Scientist: The target is a Sel1 repeat family protein from Vibrio: MNKIFSLILLVGLIGCSQNQLVEDVNVAHSSCYSYSYGENGFEQDFDKAFEWCSIAAGKNEPSSLTLLAELYLAGNGTEKSALKARELYLKAAKQGHVHAQLMVFIVTSSYLYETSSDEDKVESLMYLKAASNSGYQKAIEVHNQFFGQKI

The starting binder is a nanobody: ELQLVESGGGLVQAGGSLTVSCAASGRIFFLFLTGWSRQAPGKERELVAGINVFGEIIYADSVKGRFTISRDNAKNTLYLQMNSLKPEDTAMYYCAAGPSINVDDPLARDAEYWGQGTQVTVSG

Modelled complex:
Amino acid sequence: MNKIFSLILLVGLIGCSQNQLVEDVNVAHSSCYSYSYGENGFEQDFDKAFEWCSIAAGKNEPSSLTLLAELYLAGNGTEKSALKARELYLKAAKQGHVHAQLMVFIVTSSYLYETSSDEDKVESLMYLKAASNSGYQKAIEVHNQFFGQKI
Amino acid sequence: ELQLVESGGGLVQAGGSLTVSCAASGRIFFLFLTGWSRQAPGKERELVAGINVFGEIIYADSVKGRFTISRDNAKNTLYLQMNSLKPEDTAMYYCAAGPSINVDDPLARDAEYWGQGTQVTVSG
Repeated sequence: MNKIFSLILLVGLIGCSQNQLVEDVNVAHSSCYSYSYGENGFEQDFDKAFEWCSIAAGKNEPSSLTLLAELYLAGNGTEKSALKARELYLKAAKQGHVHAQLMVFIVTSSYLYETSSDEDKVESLMYLKAASNSGYQKAIEVHNQFFGQKI
Repeated sequence: ELQLVESGGGLVQAGGSLTVSCAASGRIFFLFLTGWSRQAPGKERELVAGINVFGEIIYADSVKGRFTISRDNAKNTLYLQMNSLKPEDTAMYYCAAGPSINVDDPLARDAEYWGQGTQVTVSG
């Protein structure tokens, strides 16, 4: 009876760990969003948003990568870093996240312009065009203004 | 480098109107979080109005309904139309640009680029 009970507990602990990993990812993403925007009964809290967005982004989930990038760009819950923001937007952009694709261009061409290589600038233009071609209205507007008003 | 130059300040009577302008050069201005901050003598600099790359706008509560921010992307120029001016609107008005895309982020502390300012004086 003790050996069977001990085996059942071990199996239960393994199952609990698997459920916790799934819940952690789902909870982390939902908490990341809810604290970032103050939604779903949450008050906006950028310190908690940064914690949960970091957990969710660690799983390479593109919406969470994008939210974490926004926190870095604004300095919400963390020190402001356009460079960290670009890195995170790029990870999401490579997965086809269209808002992240637009943001790679915006961050590269505004906040990081002086320190970006020509290769990084070309990459960012490629993502602007990709986001615009996807039909994302914000990207279409930025694209048309950039190419129509370039000085 | 992004360079910002304000103009259009001056003396105006209480209840009057004034438009200040900010001409930008050196980079594509509309890609920044841009706006106006002001500083009265002996007071901290405060946000007046901001507009981000997507055209999203915020105003300080003290100026809502009286002031209008606008942007001409072709001219790289930001405007602040100030109506119903009060003596408490007297301040140095600064054009600012920063890296944040969140309109809730105050330009007063976090802006990377600042103009030299234009004085607005409201007599009344």

How does it sit?

Colleague: Against a mostly helical surface. Numbering each chain sequentially, its CDR1 loop meets target Phe105, Ser109, Ser110 and Phe146, CDR2 covers target Leu102, Ile106 and Lys138, and CDR3 reaches target Lys80, Met103 and Tyr111. All structures and outcomes here are computed predictions, untested by experiment.

Scientist: Binder Phe30 rests on target Gln145 and Phe146. True or false: serine in its place would cost some binding.

Colleague: True, predicted binding falls. No reliable pose emerges, perhaps because serine cannot replace the ring's broad surface.

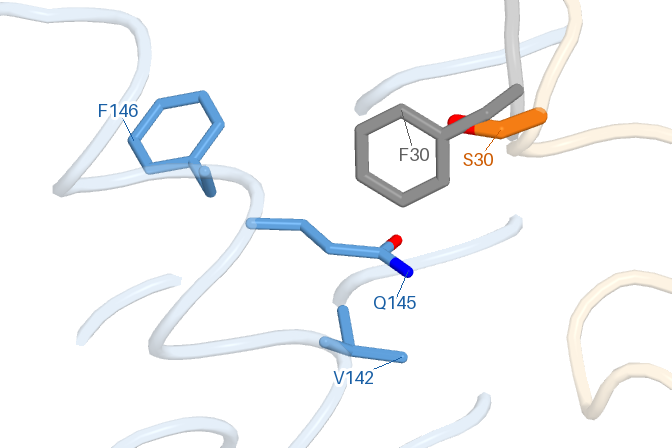
Serine in place of Phe30 near target Gln145 and Phe146, with the old side chain gray, the new orange and the target blue. Throughout, dashed lines are the polar contacts of just the one model drawn; the text follows the consensus of the predictions, so the two can differ.

Scientist: Binder Pro99 lies against target Lys80 and Tyr111. Is it true that aspartate there would leave binding unaffected?

Colleague: No, predicted binding drops sharply, and the pose is uncertain. Proline's rigid, nonpolar ring may suit this spot better than a charge.

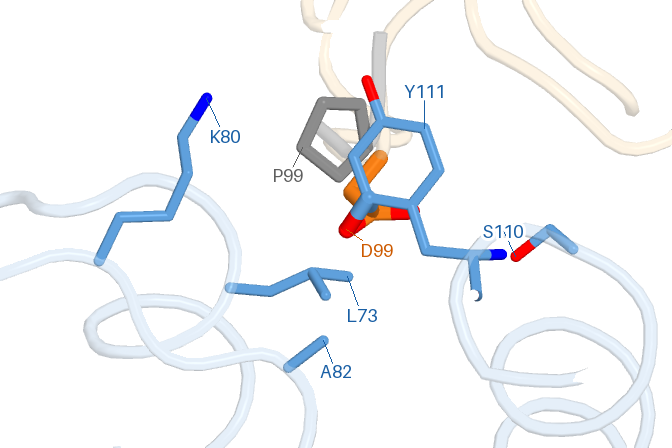
Aspartate in place of Pro99, near target Lys80 and Tyr111.

Scientist: Binder Phe54 contacts target Leu102, Ile106 and Lys138, while binder Asn102 has no stable partner. Which way do leucine in place of Phe54 and serine in place of Asn102 push binding?

Colleague: Far downward in the prediction, with no dependable pose. Lost aromatic packing is plausible, but either substitution could contribute.

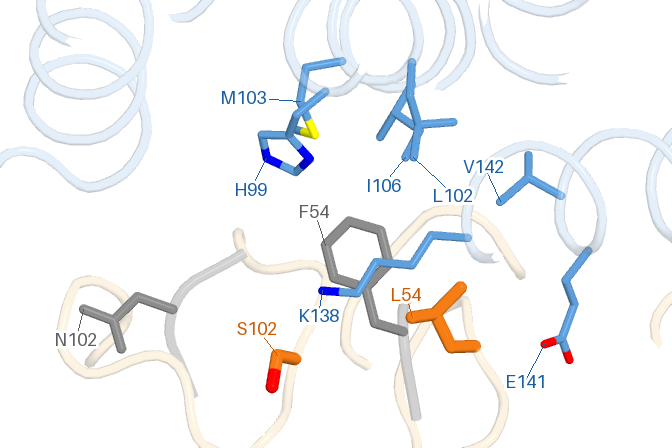
Leucine in place of Phe54 and serine in place of Asn102, with target Leu102, Ile106 and Lys138.

Scientist: Binder Ile101 touches target Leu73 and Met103, and binder Asp110's backbone hydrogen-bonds to target Lys80. Say whether valine in place of Ile101, with asparagine in place of Asp110, raises binding.

Colleague: It does, as modelled, and this mutant becomes the working design. Val101 keeps only the Met103 contact, and the backbone bond survives. Those contacts don't explain the gain.

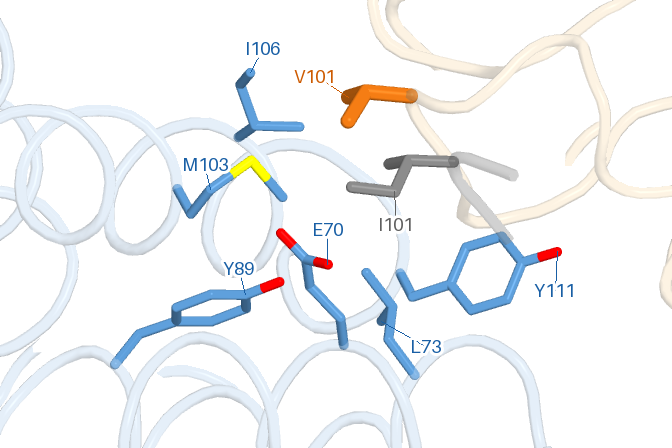
Valine in place of Ile101, near target Leu73 and Met103.

Scientist: Binder Phe54 now also reaches target Val142, and binder Asp105 grazes target Ala74 and Asn76. Do arginine in place of Phe54 and threonine in place of Asp105 leave binding intact?

Colleague: No, they severely impair predicted binding and leave the pose unresolved. Arginine probably suits a greasy patch beside target Lys138 poorly, though its effect isn't isolated.

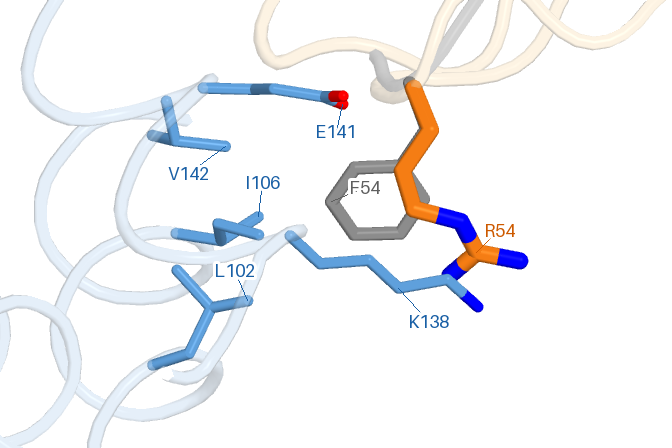
Arginine in place of Phe54, laid onto the earlier pose near target Leu102, Ile106 and Lys138.

Scientist: Binder Phe30 meets target Gln145 and Phe146, while binder Glu112 salt-bridges target Lys80 and touches Tyr111. With arginine in place of Phe30 and aspartate in place of Glu112, would the binder lose grip?

Colleague: Yes, its predicted grip loosens. Yet both keep their partners, adding hydrogen bonds to the target's Gln145 backbone and Tyr111 respectively. Losing the ring may outweigh those bonds.

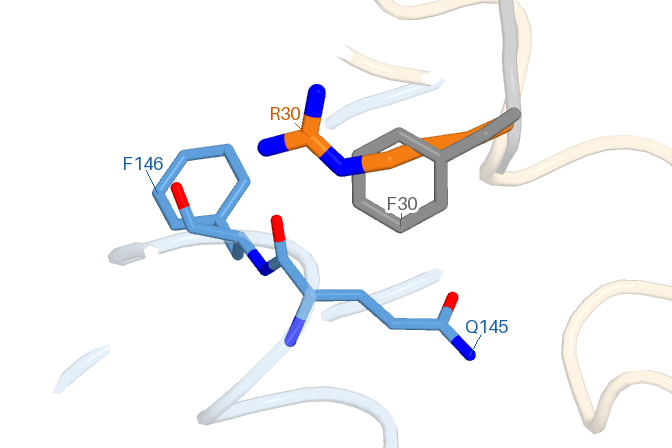
Arginine in place of Phe30, near target Gln145 and Phe146.

Scientist: Binder Phe29 and Gly55 make no lasting target contact. True or false: leucine in place of Phe29 and serine in place of Gly55 would cost binding.

Colleague: False, predicted binding improves, and both join the working design. Neither gains a steady partner, and binder Leu31 loses target Phe105, so the contacts offer no explanation.

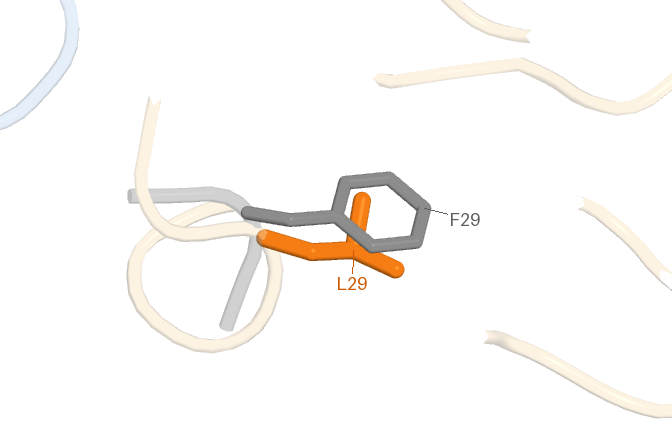
Leucine in place of Phe29, with no target residue close enough to draw.

Scientist: Binder Arg27 bonds to target Ser110's backbone, lies on target Tyr113 and salt-bridges Glu114. Binder Phe32 touches target Ser110 and Tyr111. Would glycine in place of Arg27 and valine in place of Phe32 leave binding unaffected?

Colleague: No, computed binding plunges. Gly27 only skims target Ser109 and Ser110, Val32 keeps just Tyr111, and CDR2 loses contacts too. Shrinking both side chains probably removes too much interface.

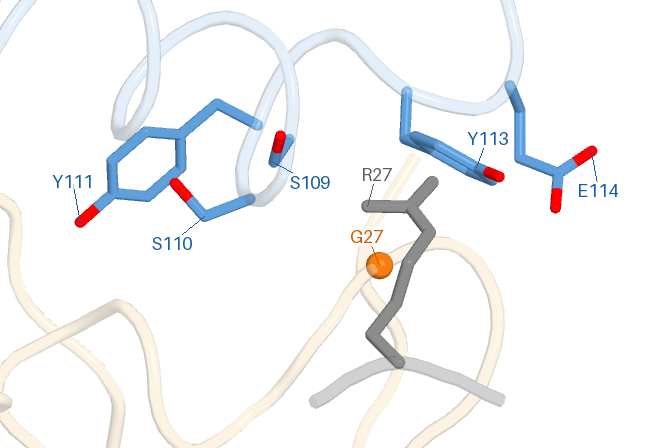
Glycine in place of Arg27, near target Ser110, Tyr113 and Glu114.

Scientist: The binder's own Tyr113 brushes target Tyr111. In which direction does phenylalanine in its place push binding?

Colleague: Essentially nowhere in the prediction, so the working design stands. The ring settles against Tyr111, and the hydroxyl seems dispensable.

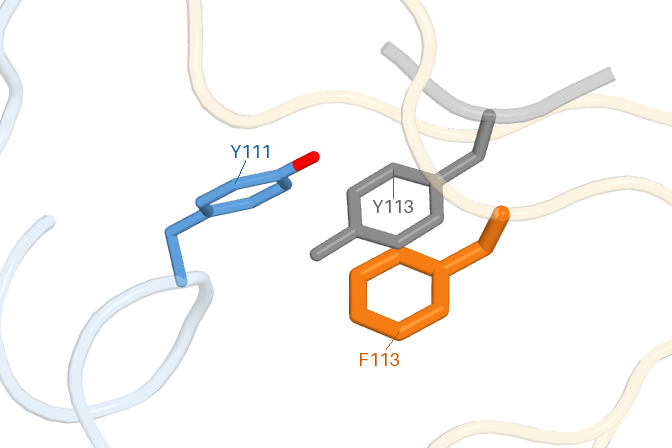
Phenylalanine in place of binder Tyr113, near target Tyr111.

Scientist: Binder Phe30 now contacts target Gln145, Phe146 and Gln149. Say whether leucine there raises binding, together with arginine in place of binder Tyr113, which brushes target Tyr111.

Colleague: It doesn't; predicted binding is much lower, without a convincing pose. Losing either aromatic ring could be responsible.

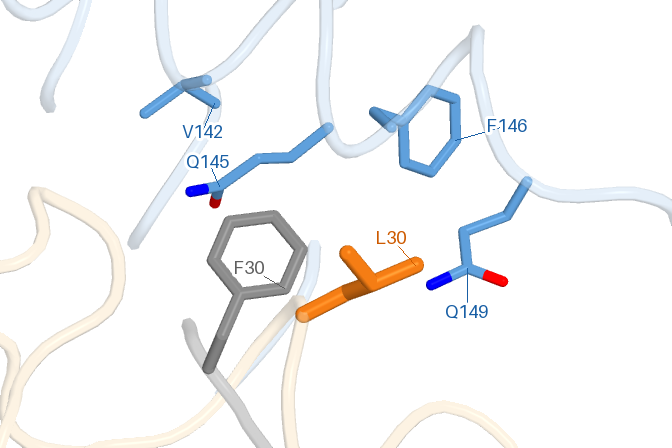
Leucine in place of Phe30, near target Gln145, Phe146 and Gln149.

Scientist: Binder Leu31 sits on target Ser109, and binder Phe32 on target Ser110 and Tyr111. Do valine in place of Leu31 and tryptophan in place of Phe32 leave binding intact?

Colleague: No, modelled binding suffers badly, and no clear pose emerges. Tryptophan may be too bulky, though this pair alone cannot show that.

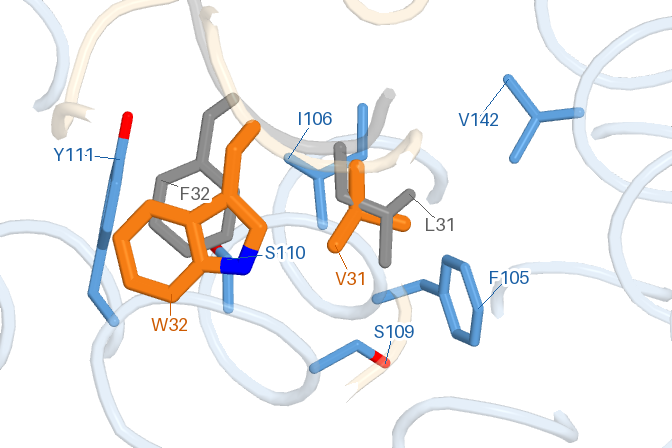
Valine in place of Leu31 and tryptophan in place of Phe32, near target Ser109, Ser110 and Tyr111.

Scientist: Would the current working design lose grip with serine in place of Phe30, the ring on target Gln145, Phe146 and Gln149?

Colleague: Yes, its predicted grip loosens greatly. Serine hydrogen-bonds to Gln145, but the packing disappears, as does binder Glu56's salt bridge to target Lys138. A small polar group apparently cannot compensate.

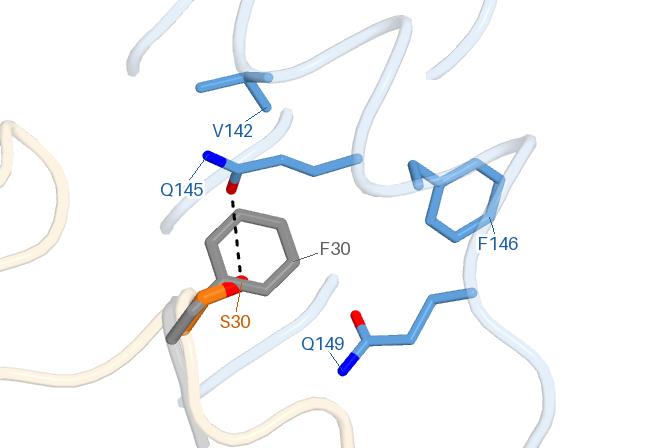
Serine in place of Phe30, near target Gln145, Phe146 and Gln149.

Scientist: True or false: glutamine in place of Phe30, on that same patch, would cost binding.

Colleague: True, the predicted loss is large. Glutamine hardly reaches target Gln145 and Phe146, and binder Arg27 trades target Ser110 and Tyr113 for Phe146. Length seems no substitute for a flat, nonpolar face.

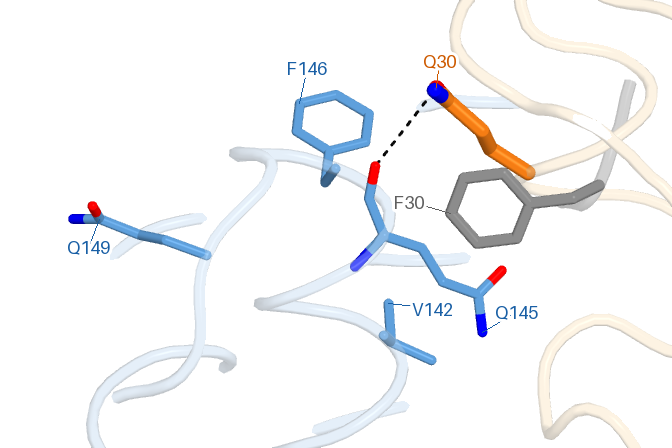
Glutamine in place of Phe30, near target Gln145 and Phe146.

Scientist: Binder Leu31 contacts target Ser109, and binder Asp105 grazes target Ala74 and Asn76. Is it true that valine in place of Leu31 and glutamate in place of Asp105 would leave binding unaffected?

Colleague: Yes, predicted binding is about the same, and neither is kept. Val31 touches target Ser109 and Ser110, and Glu105 skims target Lys80, though some contacts elsewhere vanish. Valine seems tolerable, casting suspicion on the earlier tryptophan.

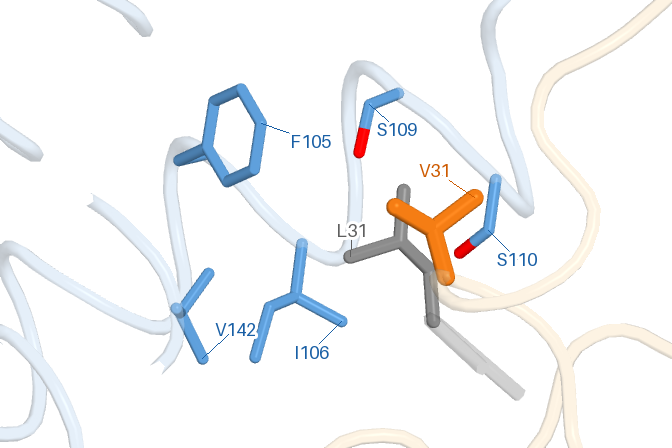
Valine in place of Leu31, near target Ser109 and Ser110.

Scientist: Binder Ile28 lies on target Phe146 and Ile151, while binder Glu112 now only brushes target Lys80 and Tyr111. Which way do proline in place of Ile28 and aspartate in place of Glu112 push binding?

Colleague: Upward in the prediction, and both enter the working design. Pro28 scarcely meets Phe146, and binder Arg27 loses its hydrogen bond and salt bridge. However, Asp112 salt-bridges Lys80 and hydrogen-bonds to Tyr111. The shorter acid may fit better, but it also appeared in a losing mutant, so credit is uncertain.

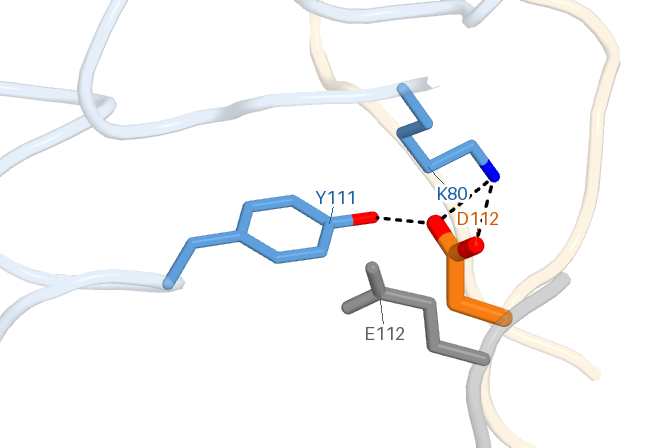
Aspartate in place of Glu112, near target Lys80 and Tyr111.

Scientist: Binder Phe54 touches target Leu102, Lys138 and Val142, and binder Pro99 touches target Leu73 and Tyr111. Say whether arginine in place of each raises binding.

Colleague: It doesn't; computed binding falls steeply, with no trustworthy pose. Long, charged side chains probably disrupt these largely nonpolar contacts.

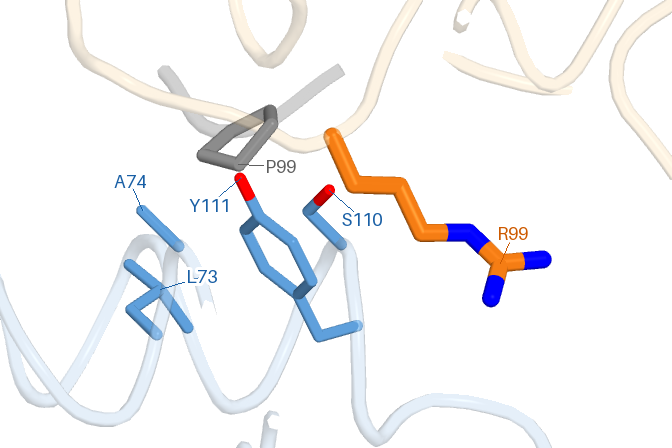
Arginine in place of Pro99, near target Leu73 and Tyr111.

Scientist: Binder Leu31 rests on target Ser109, while binder Pro106 has no regular partner. Does lysine in place of each leave binding intact?

Colleague: No, predicted binding is far weaker and the pose unsettled. Burying a charge at 31 or losing rigidity at 106 could explain it.

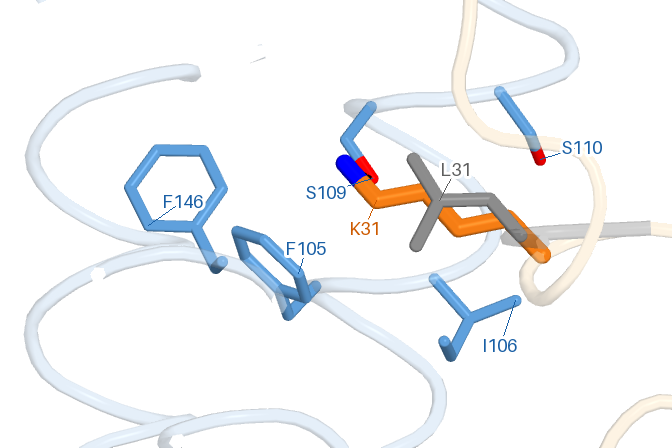
Lysine in place of Leu31, near target Phe105 and Ser109.

Scientist: Binder Gly98 lightly touches target Tyr111. With lysine in its place, would the binder lose grip?

Colleague: No, its predicted grip tightens, and this becomes the working design. Lys98 sits near target Lys80, where like charges should repel. But the pose shifts: binder Leu31 regains target Phe105 and binder Phe54 regains target Ile106, while binder Phe32, Pro99 and Asp112 lose some packing. The benefit may come from this reseating.

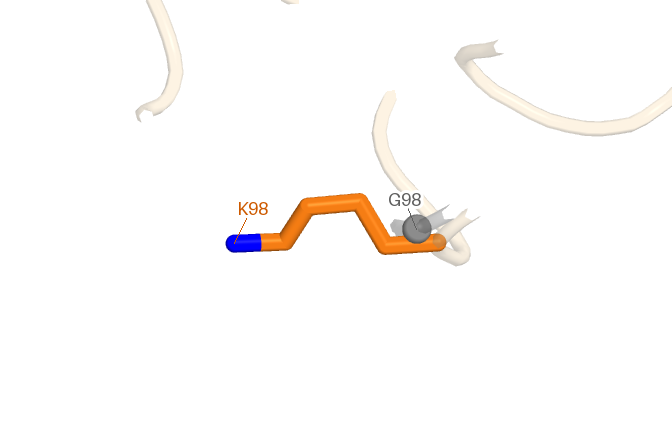
Lysine in place of Gly98, with the old binder laid onto the new pose and no target residue close enough to draw.

Scientist: Which design is best overall?

Colleague: That last mutant, with a confidently modelled interface and far better predicted binding than the start. It carries Pro28, Leu29, Ser55, Lys98, Val101, Asn110 and Asp112: ELQLVESGGGLVQAGGSLTVSCAASGRPLFLFLTGWSRQAPGKERELVAGINVFSEIIYADSVKGRFTISRDNAKNTLYLQMNSLKPEDTAMYYCAAKPSVNVDDPLARNADYWGQGTQVTVSG

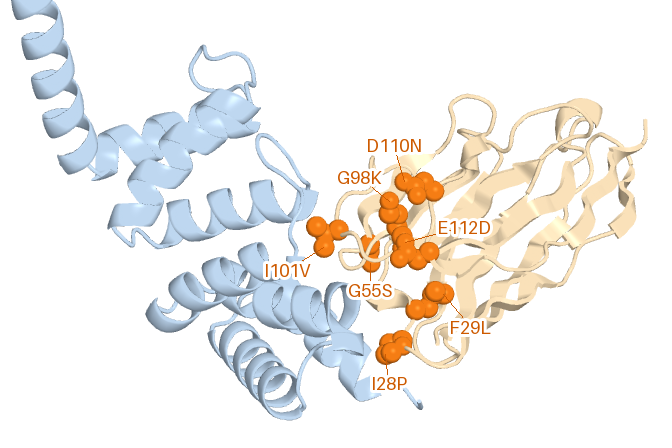
The final complex, target pale blue and binder pale orange, with side chains that differ from the start as orange spheres.

Scientist: What does this target want from a binder?

Colleague: The predictions most clearly favor an aromatic ring at binder position 30, against target Val142, Gln145 and Phe146, and compact Pro99 against target Tyr111. Paired substitutions also support Phe54 on target Leu102, Ile106 and Lys138, modest nonpolar side chains at 31 and 101, and keeping Arg27 and Phe32. Lysine at 98 is favored, apparently indirectly, and aspartate at 112 may help.

They argue against polar replacements at 30, aspartate at 99 and, less certainly, positive charges at 31, 54 or 99 and extra bulk at 32. Above all, they favor keeping broad nonpolar packing over trading it for a hydrogen bond.